Side-chain recognition between a minibinder and CyaY

Target, the iron-sulfur cluster assembly protein CyaY from Pseudomonadota: MDESEFNQKVDELLTTIEDIIDEIIEEQDLDIDFETAGGILTLQFEDSSRIIINRQTPLRQIWVATRSGGFHFAFHPENNQWREEKTGAELFAELSRHCSASAGNDVVLEV

Starting minibinder, 71 residues: SPSYRSPEEIFEIVMQIFDEIEEERGIRFPDGDPDERRDFVRELRRRVRAKGVSEEDVERFVNRLVDVMLP

Modelled complex:
């Protein structure tokens, strides 16, 4: 995957996450703030916990920093998914798990 | 030292160095005792500064990452 394709997929991903979070806030009346500044997406929860989502362009990866550590995801074009290389875990499933833990409610990011 | 760097580029530098330290030490941050965690963060700051990142940006972006992982 070349750099242009990677950046396009990342931009789509970040937009998708923001749109889903907006819907969850509205539908579930949850107190989640988000901000994208300089291409870095930060989620902040009522308990002051944060999740940071940023690209690592040279590696063609997304990293996600959480209370549980940092996780690295690569794009898999065959099924249009971001997956963690070590575990195969799908990004939205992992974000749902981390967001649910931080929010104290079921938060499901469906794409 | 390189000229202007965007916030995204600075975070890429921080994360690359973070990954390098984890691999060199064979650990996963924030595992370990408090002294090991403090030493990890100290080394991370030192290497990010060595890449020519300003002291203000080192504090901002390294602390931002650490605050996520060590709430």
């Amino acid at each position: 995957m070349d750099e242009s394709e990677f950046n396009q997929k990342v931009d789509e991903l970040l937009t998708t996450i923001e749109d889903i979070i907006d819907e969850i806030i509205e539908e579930q009346d949850l107190d989640i703030d988000f901000e994208t500044a300089g291409g870095i997406l930060t989620l902040q929860f009522e308990d002051s916990s944060r999740i940071i989502i940023n690209r690592q362009t040279p590696l063609r990866q997304i990293w996600v920093a959480t209370r549980s550590g940092g996780f690295h995801f690569a794009f898999h074009p065959e099924n249009n998914q971001w997956r963690e290389e070590k575990t195969g875990a799908e990004l939205f499933a992992e974000l749902s798990r981390h967001c649910s833990a931080s929010a104290g409610n079921d938060v499901v990011l469906e794409v | 030292s390189p000229s202007y760097r965007s916030p995204e580029e600075i975070f890429e530098i921080v994360m690359q160095i973070f990954d390098e330290i984890e691999e060199e030490r064979g650990i996963r941050f924030p595992d370990g005792d408090p002294d090991e965690r403090r030493d990890f963060v100290r080394e991370l700051r030192r290497r990010v500064r060595a890449k020519g990142v300003s002291e203000e940006d080192v504090e901002r972006f390294v602390n931002r990452l650490v605050d996520v992982m060590l709430p």

The site lies mainly on the target's β-strands and adjoining loops. It offers nonpolar surface at I40, I52, W63 and A65, among polar residues such as T42, N54, Q56 and H72. The binder presents E8, F11, E12, M15 and D19 from helix 1, R28 from a loop, and R64, L65, V68 and M69 from helix 3.

Every structure and outcome here is a computer prediction, and none is a laboratory measurement. Each mutant is made from, and compared with, the working design, meaning the best one so far.

1. The E12S mutation greatly improves predicted binding. In helix 1, the glutamate rests against target Q56 and hydrogen-bonds to T57; serine keeps only the Q56 contact. Nearby, binder P7 now meets target G38 and the backbone of binder E8 bonds to target N54, while binder M15 leaves Q56. The smaller side chain may let the start of the helix settle closer, which would repay the lost bond. E12S enters the working design.

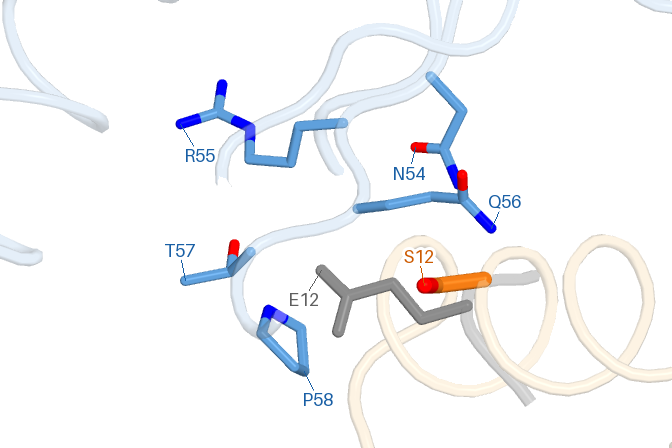
Binder mutation E12S beside target N54, Q56 and T57, with the old side chain gray, the new one orange and target residues blue. Only one of the repeated predictions is pictured each time, with dashes for its possible hydrogen bonds; only those that persist from model to model count as bonds in the text.

2. With M15Y in place, the binder is predicted to fall far short of the working design. The methionine, midway along helix 1, lies against target N54 and W63, whereas the mutant has no reliably modelled binding position. A rigid, bulky phenol probably cannot fit where a flexible thioether does. M15 stays.

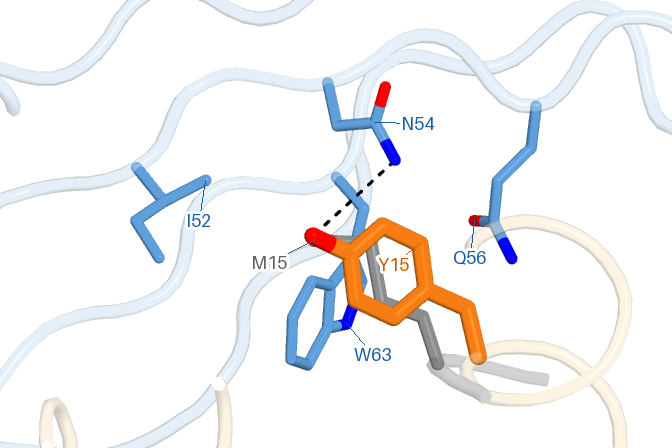
M15Y with target I52, N54, Q56 and W63.

3. For D19Q, predicted binding deteriorates sharply. One helical turn beyond M15, the aspartate touches target W63 and hydrogen-bonds to H72. Glutamine still touches H72 but gives up both that bond and W63, and a new bond from the backbone of binder S12 to target Q56 does not compensate. Engaging both rings may be what matters here. The mutation is dropped.

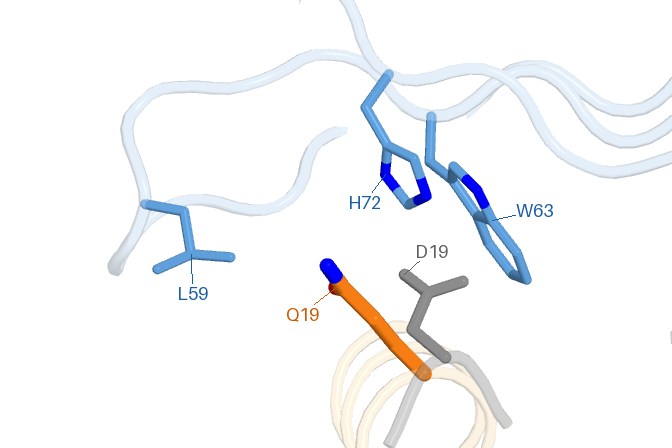
D19Q with target L59, W63 and H72.

4. With F11M, the binder likely ranks far above the working design. The phenylalanine in helix 1 contacts target I40, I52 and N54. Methionine keeps I40 and N54, and the backbone of binder S12 gains a hydrogen bond to target Q56. Losing I52 is evidently affordable, perhaps because a pliable nonpolar chain lets the helix seat better than a ring does. F11M is carried forward.

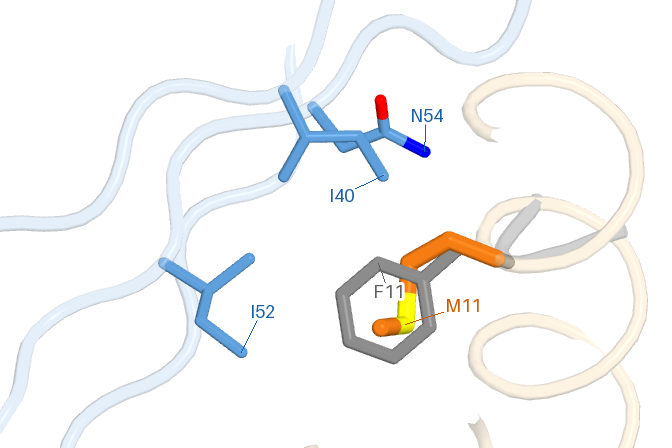
F11M with target I40, I52 and N54.

5. Once E8T is made, the binder is expected to grip about as tightly as the working design. Near the start of helix 1, E8 touches target G39 and R55 and uses its backbone to bond to G38 and N54. Threonine retains the backbone bond to N54 and adds one from its hydroxyl, but loses the other contacts. Gain and loss appear to cancel, and E8 remains.

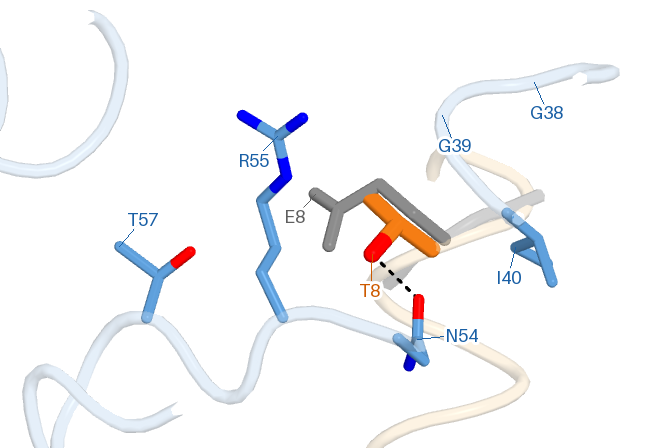
E8T with target G38, G39, N54 and R55.

6. The R64I mutation reduces predicted binding. From helix 3, the arginine hydrogen-bonds to target T42. Isoleucine, shorter and without a side-chain donor, only grazes target R50 and I52, which seems a poor exchange for the polar contact. R64 is kept.

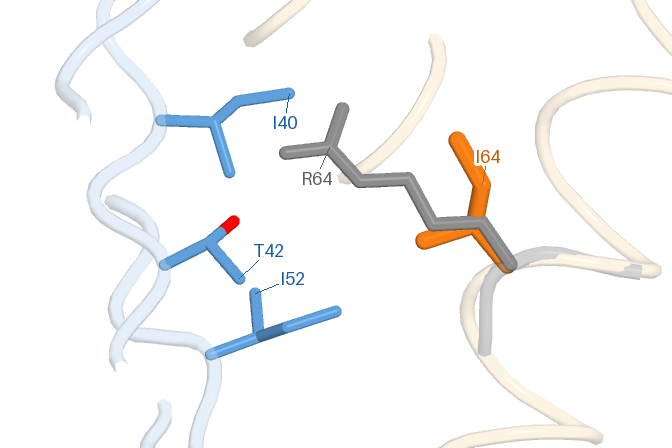
R64I with target I40, T42 and I52.

7. With R64K in place, the binder matches the working design in predicted binding. Lysine preserves the hydrogen bond to target T42 and also lies along I52. Set beside the isoleucine result, this suggests that the position needs reach and a donor at the tip, which either basic residue supplies. With nothing gained, arginine stays.

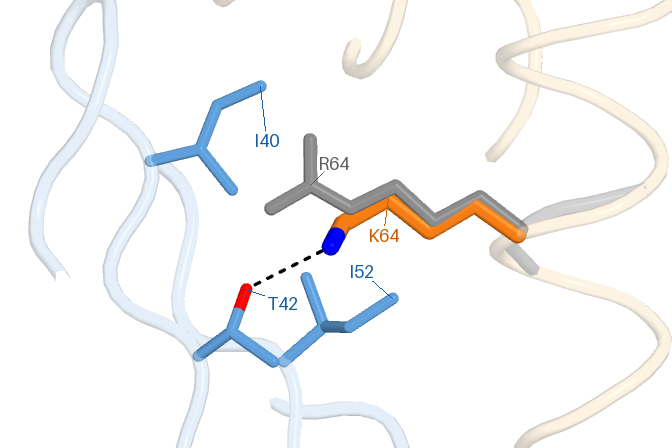
R64K with target I40, T42 and I52.

8. For M15P, L65K and M69E together, predicted binding deteriorates severely. Beforehand, M15 meets target N54 and W63, while in helix 3 L65 brushes target I52 and A65, and M69 covers A65 and G69. The mutant yields no dependable complex. Proline can disrupt a helix, and the other two mutations put charges on largely nonpolar surface, so any of them could be responsible. All are discarded.

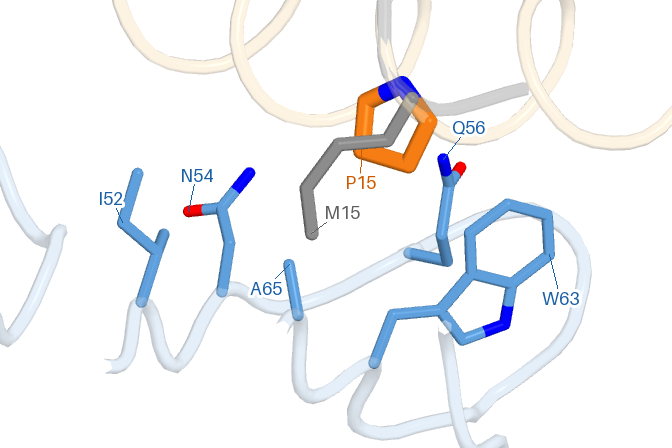
M15P, with the mutant laid onto the earlier design's pose, near target N54, W63 and A65.

9. With E8V, M11N and M15Q, the binder likely ranks far below the working design. V8 still touches target G39 and R55 but lacks the backbone bonds to G38 and N54. N11 keeps I40 and N54, and Q15 keeps only W63. Binder P7, S12 and D19 lose their links to target G38, Q56 and W63, respectively. Two amides in place of methionines may suit the nonpolar surface poorly, but the three effects cannot be separated. None is retained.

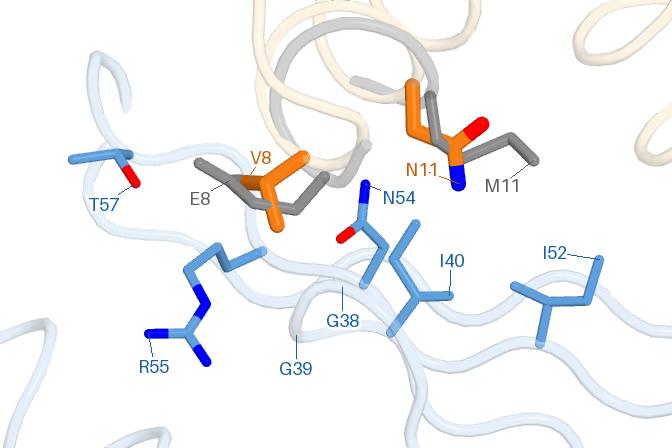
E8V and M11N with target G39, I40, N54 and R55.

10. Once P7H, E8S and D19Y are made, the binder is expected to grip more tightly than the working design. H7 touches target G38, as proline does. S8 gives up R55 but keeps G39 and the backbone bonds to G38 and N54, and its hydroxyl adds a second bond to N54. At the other end of helix 1, Y19 meets the same W63 and H72 as the aspartate, now with an aromatic ring. This mutant alone cannot apportion the credit, and all three mutations are carried forward.

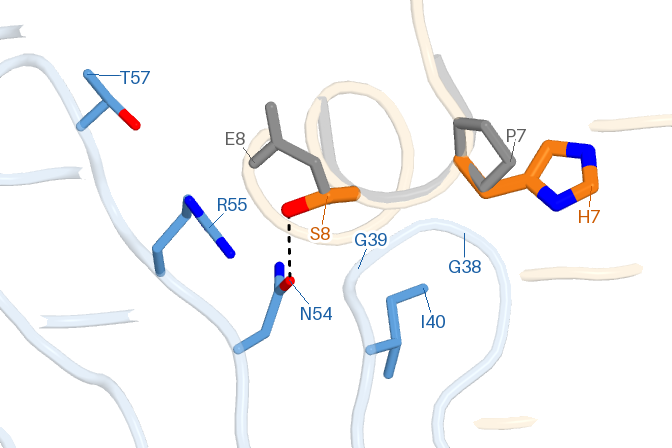
E8S and P7H with target G38, G39, N54 and R55.

11. The V68A mutation does essentially nothing to predicted binding. The valine in helix 3 contacts target R50, I52, A65 and T66. Alanine keeps the first two and forms a backbone-to-backbone bond with R67, while binder F61 reaches target I40. A small shift of the helix may make up for the lost bulk. V68 remains.

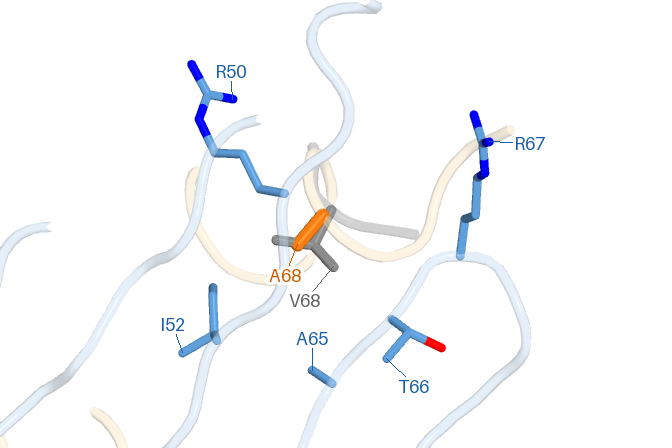
V68A with target R50, I52, A65, T66 and R67.

12. With P71N in place, the binder is predicted to underperform the working design. The C-terminal proline makes only glancing contact with target R67, whereas the asparagine bonds to it through its backbone. The contacts do not explain the decline, though proline's rigidity may help to order the tail. P71 stays.

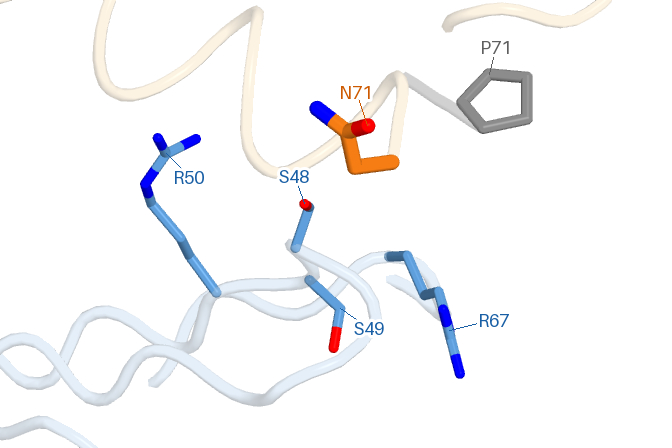
P71N with target S48, R50 and R67.

13. For S8Q, M69F and P71N together, predicted binding is about unchanged. Q8 loses target G39 and the side-chain bond to N54, but keeps both backbone bonds, lies against R55 and bonds to its backbone. F69 covers target A65 and G69 as methionine does, and N71 again bonds to R67. Since P71N alone is unfavorable, one or both of its companions may offset it. The set is not adopted.

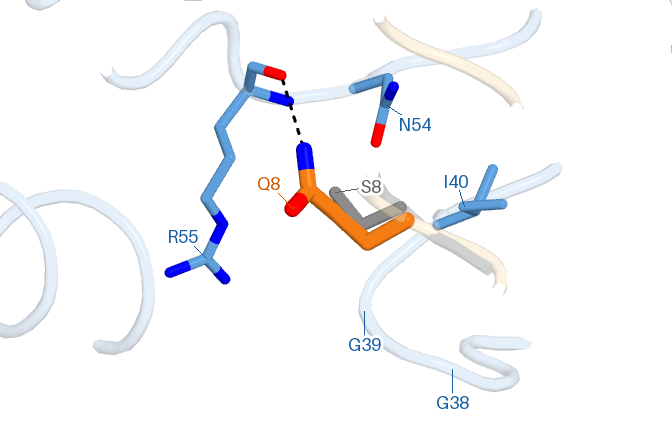
S8Q with target G38, G39, N54 and R55.

14. With M15Y, R64H and L70W, the binder likely ranks far below the working design. No trustworthy arrangement emerges to replace the contacts of M15 with target N54 and W63, of R64 with I40 and T42, or the faint one of tail residue L70 with R67. M15Y has the same effect alone in mutant 2 and may suffice here, so little can be learned about the other two. All three are dropped.

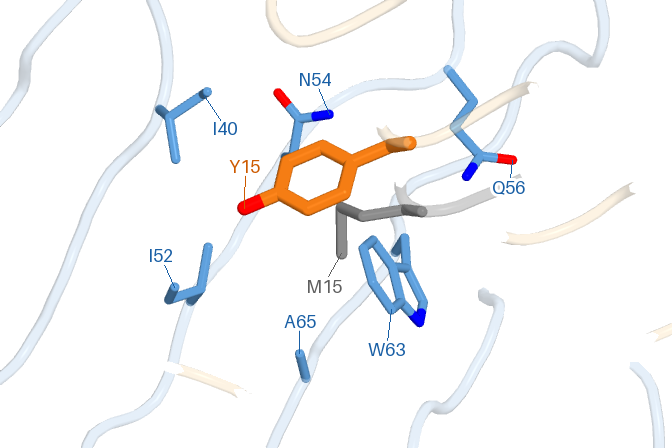
M15Y with target I52, N54, W63 and A65.

15. Once S8T, R64Q and L70K are made, the binder is expected to grip far more loosely than the working design. T8 gains target R55 but loses the backbone bond to G38 and the hydroxyl bond to N54. Q64 leaves I40 and T42 and only skims I52, and K70 finds no lasting partner. Binder S12 gains bonds to target N54 and the R55 backbone, and M15 gains I52, without rescuing the result. The lost T42 bond echoes mutant 6, though no single cause is isolated. The working design stands.

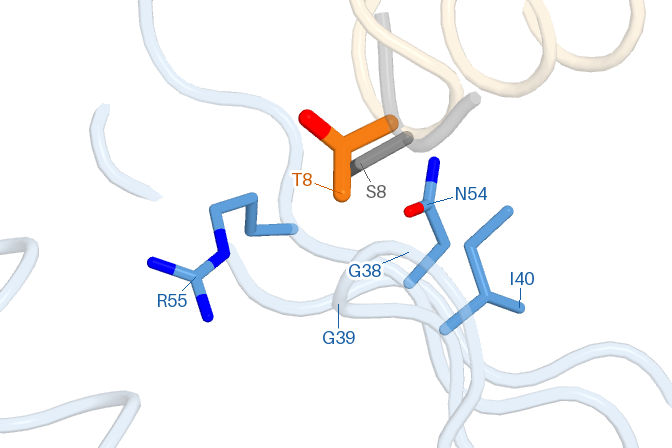
S8T with target G38, G39, N54 and R55.

16. The M69E mutation greatly reduces predicted binding. Methionine covers target A65 and G69, but with glutamate the binder cannot be placed with any assurance. Those small residues offer no charged partner for a carboxylate, so burying it is probably costly, whereas nonpolar phenylalanine is accommodated in mutant 13. This mutation could by itself account for mutant 8. M69 is kept.

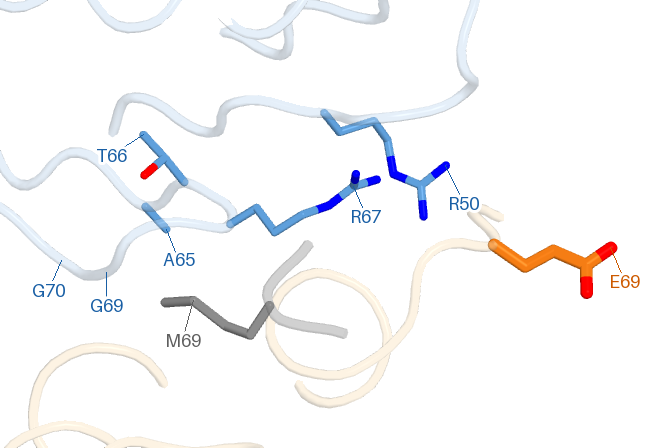
M69E, with the mutant laid onto the earlier design's pose, near target A65, T66 and G69.

17. With Q16E in place, the binder is predicted to do worse than the working design. Both side chains lie against target W63 from helix 1. However, binder Y19 moves from target H72 to G70, and binder M69 loses target A65. A negative charge may sit poorly beside the indole of this acidic target and nudge its neighbors out of place. Q16 stays.

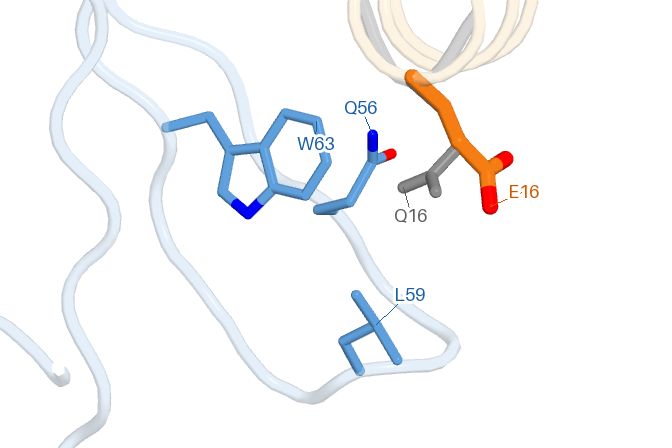
Q16E with target Q56, L59 and W63.

18. For E56A, predicted binding remains much the same. This helix 3 position makes no persistent contact with the target as either glutamate or alanine, which probably explains its indifference. The mutation is not carried forward.

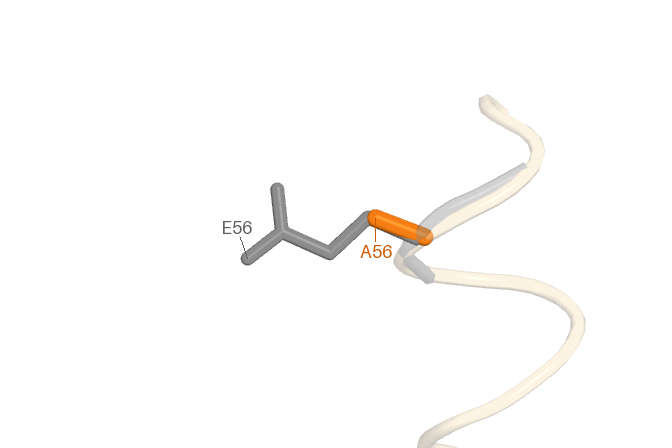
E56A, with no target residue close enough to be drawn.

19. With S8E, the binder likely ranks below the working design. Glutamate keeps the backbone bonds to target G38 and N54 and regains R55, but loses G39 and the side-chain bond to N54. This reversal isolates one mutation from mutant 10 and indicates that serine contributes. Its advantage may lie in bonding to N54 while preserving the G38 bond, a combination that threonine misses in mutants 5 and 15. S8 remains.

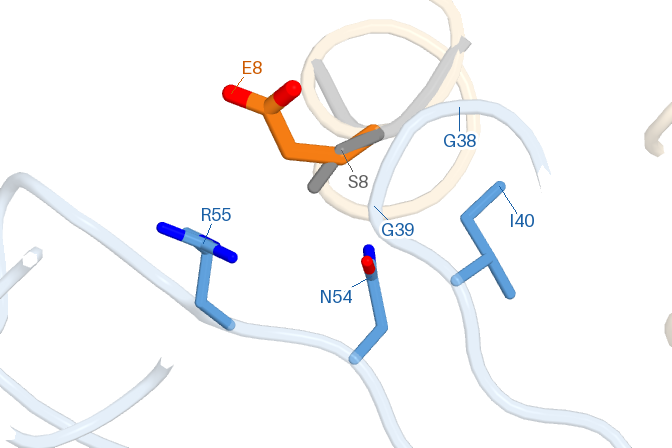
S8E with target G38, G39, N54 and R55.

The best design overall is mutant 10, which carries P7H, E8S, F11M, E12S and D19Y. It is predicted to bind far better than the starting design, through a confidently modelled interface.

Its sequence: SPSYRSHSEIMSIVMQIFYEIEEERGIRFPDGDPDERRDFVRELRRRVRAKGVSEEDVERFVNRLVDVMLP

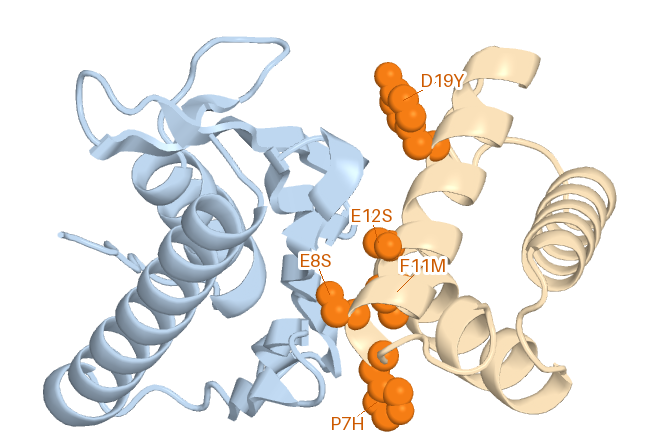
The whole final complex, with the target pale blue, the binder pale orange and the side chains that differ from the start as orange spheres.

The predictions favor a binder whose first helix sits close to the target from G38 to H72. Small serines suit positions 8 and 12, where the binder's backbone bonds to target G38, N54 and Q56 and the S8 hydroxyl also engages N54. Flexible, nonpolar methionines suit positions 11 and 15, over target I40, N54 and W63. Position 16 does better neutral than acidic, and position 19 appears to need contact with both W63 and H72. Tyrosine provides this, although its separate contribution, like that of H7, is untested.

In helix 3, the predictions favor arginine or lysine at position 64 to reach target T42, valine or alanine at 68, and a nonpolar side chain at 69 over target A65 and G69, with proline ending the chain. They disfavor phenylalanine at 11, tyrosine at 15, glutamine at 19, isoleucine at 64, and glutamate at 8, 12, 16 or 69. Throughout, modelled binding seems to depend more on how well the side chains let the helices seat than on how many contacts each one makes.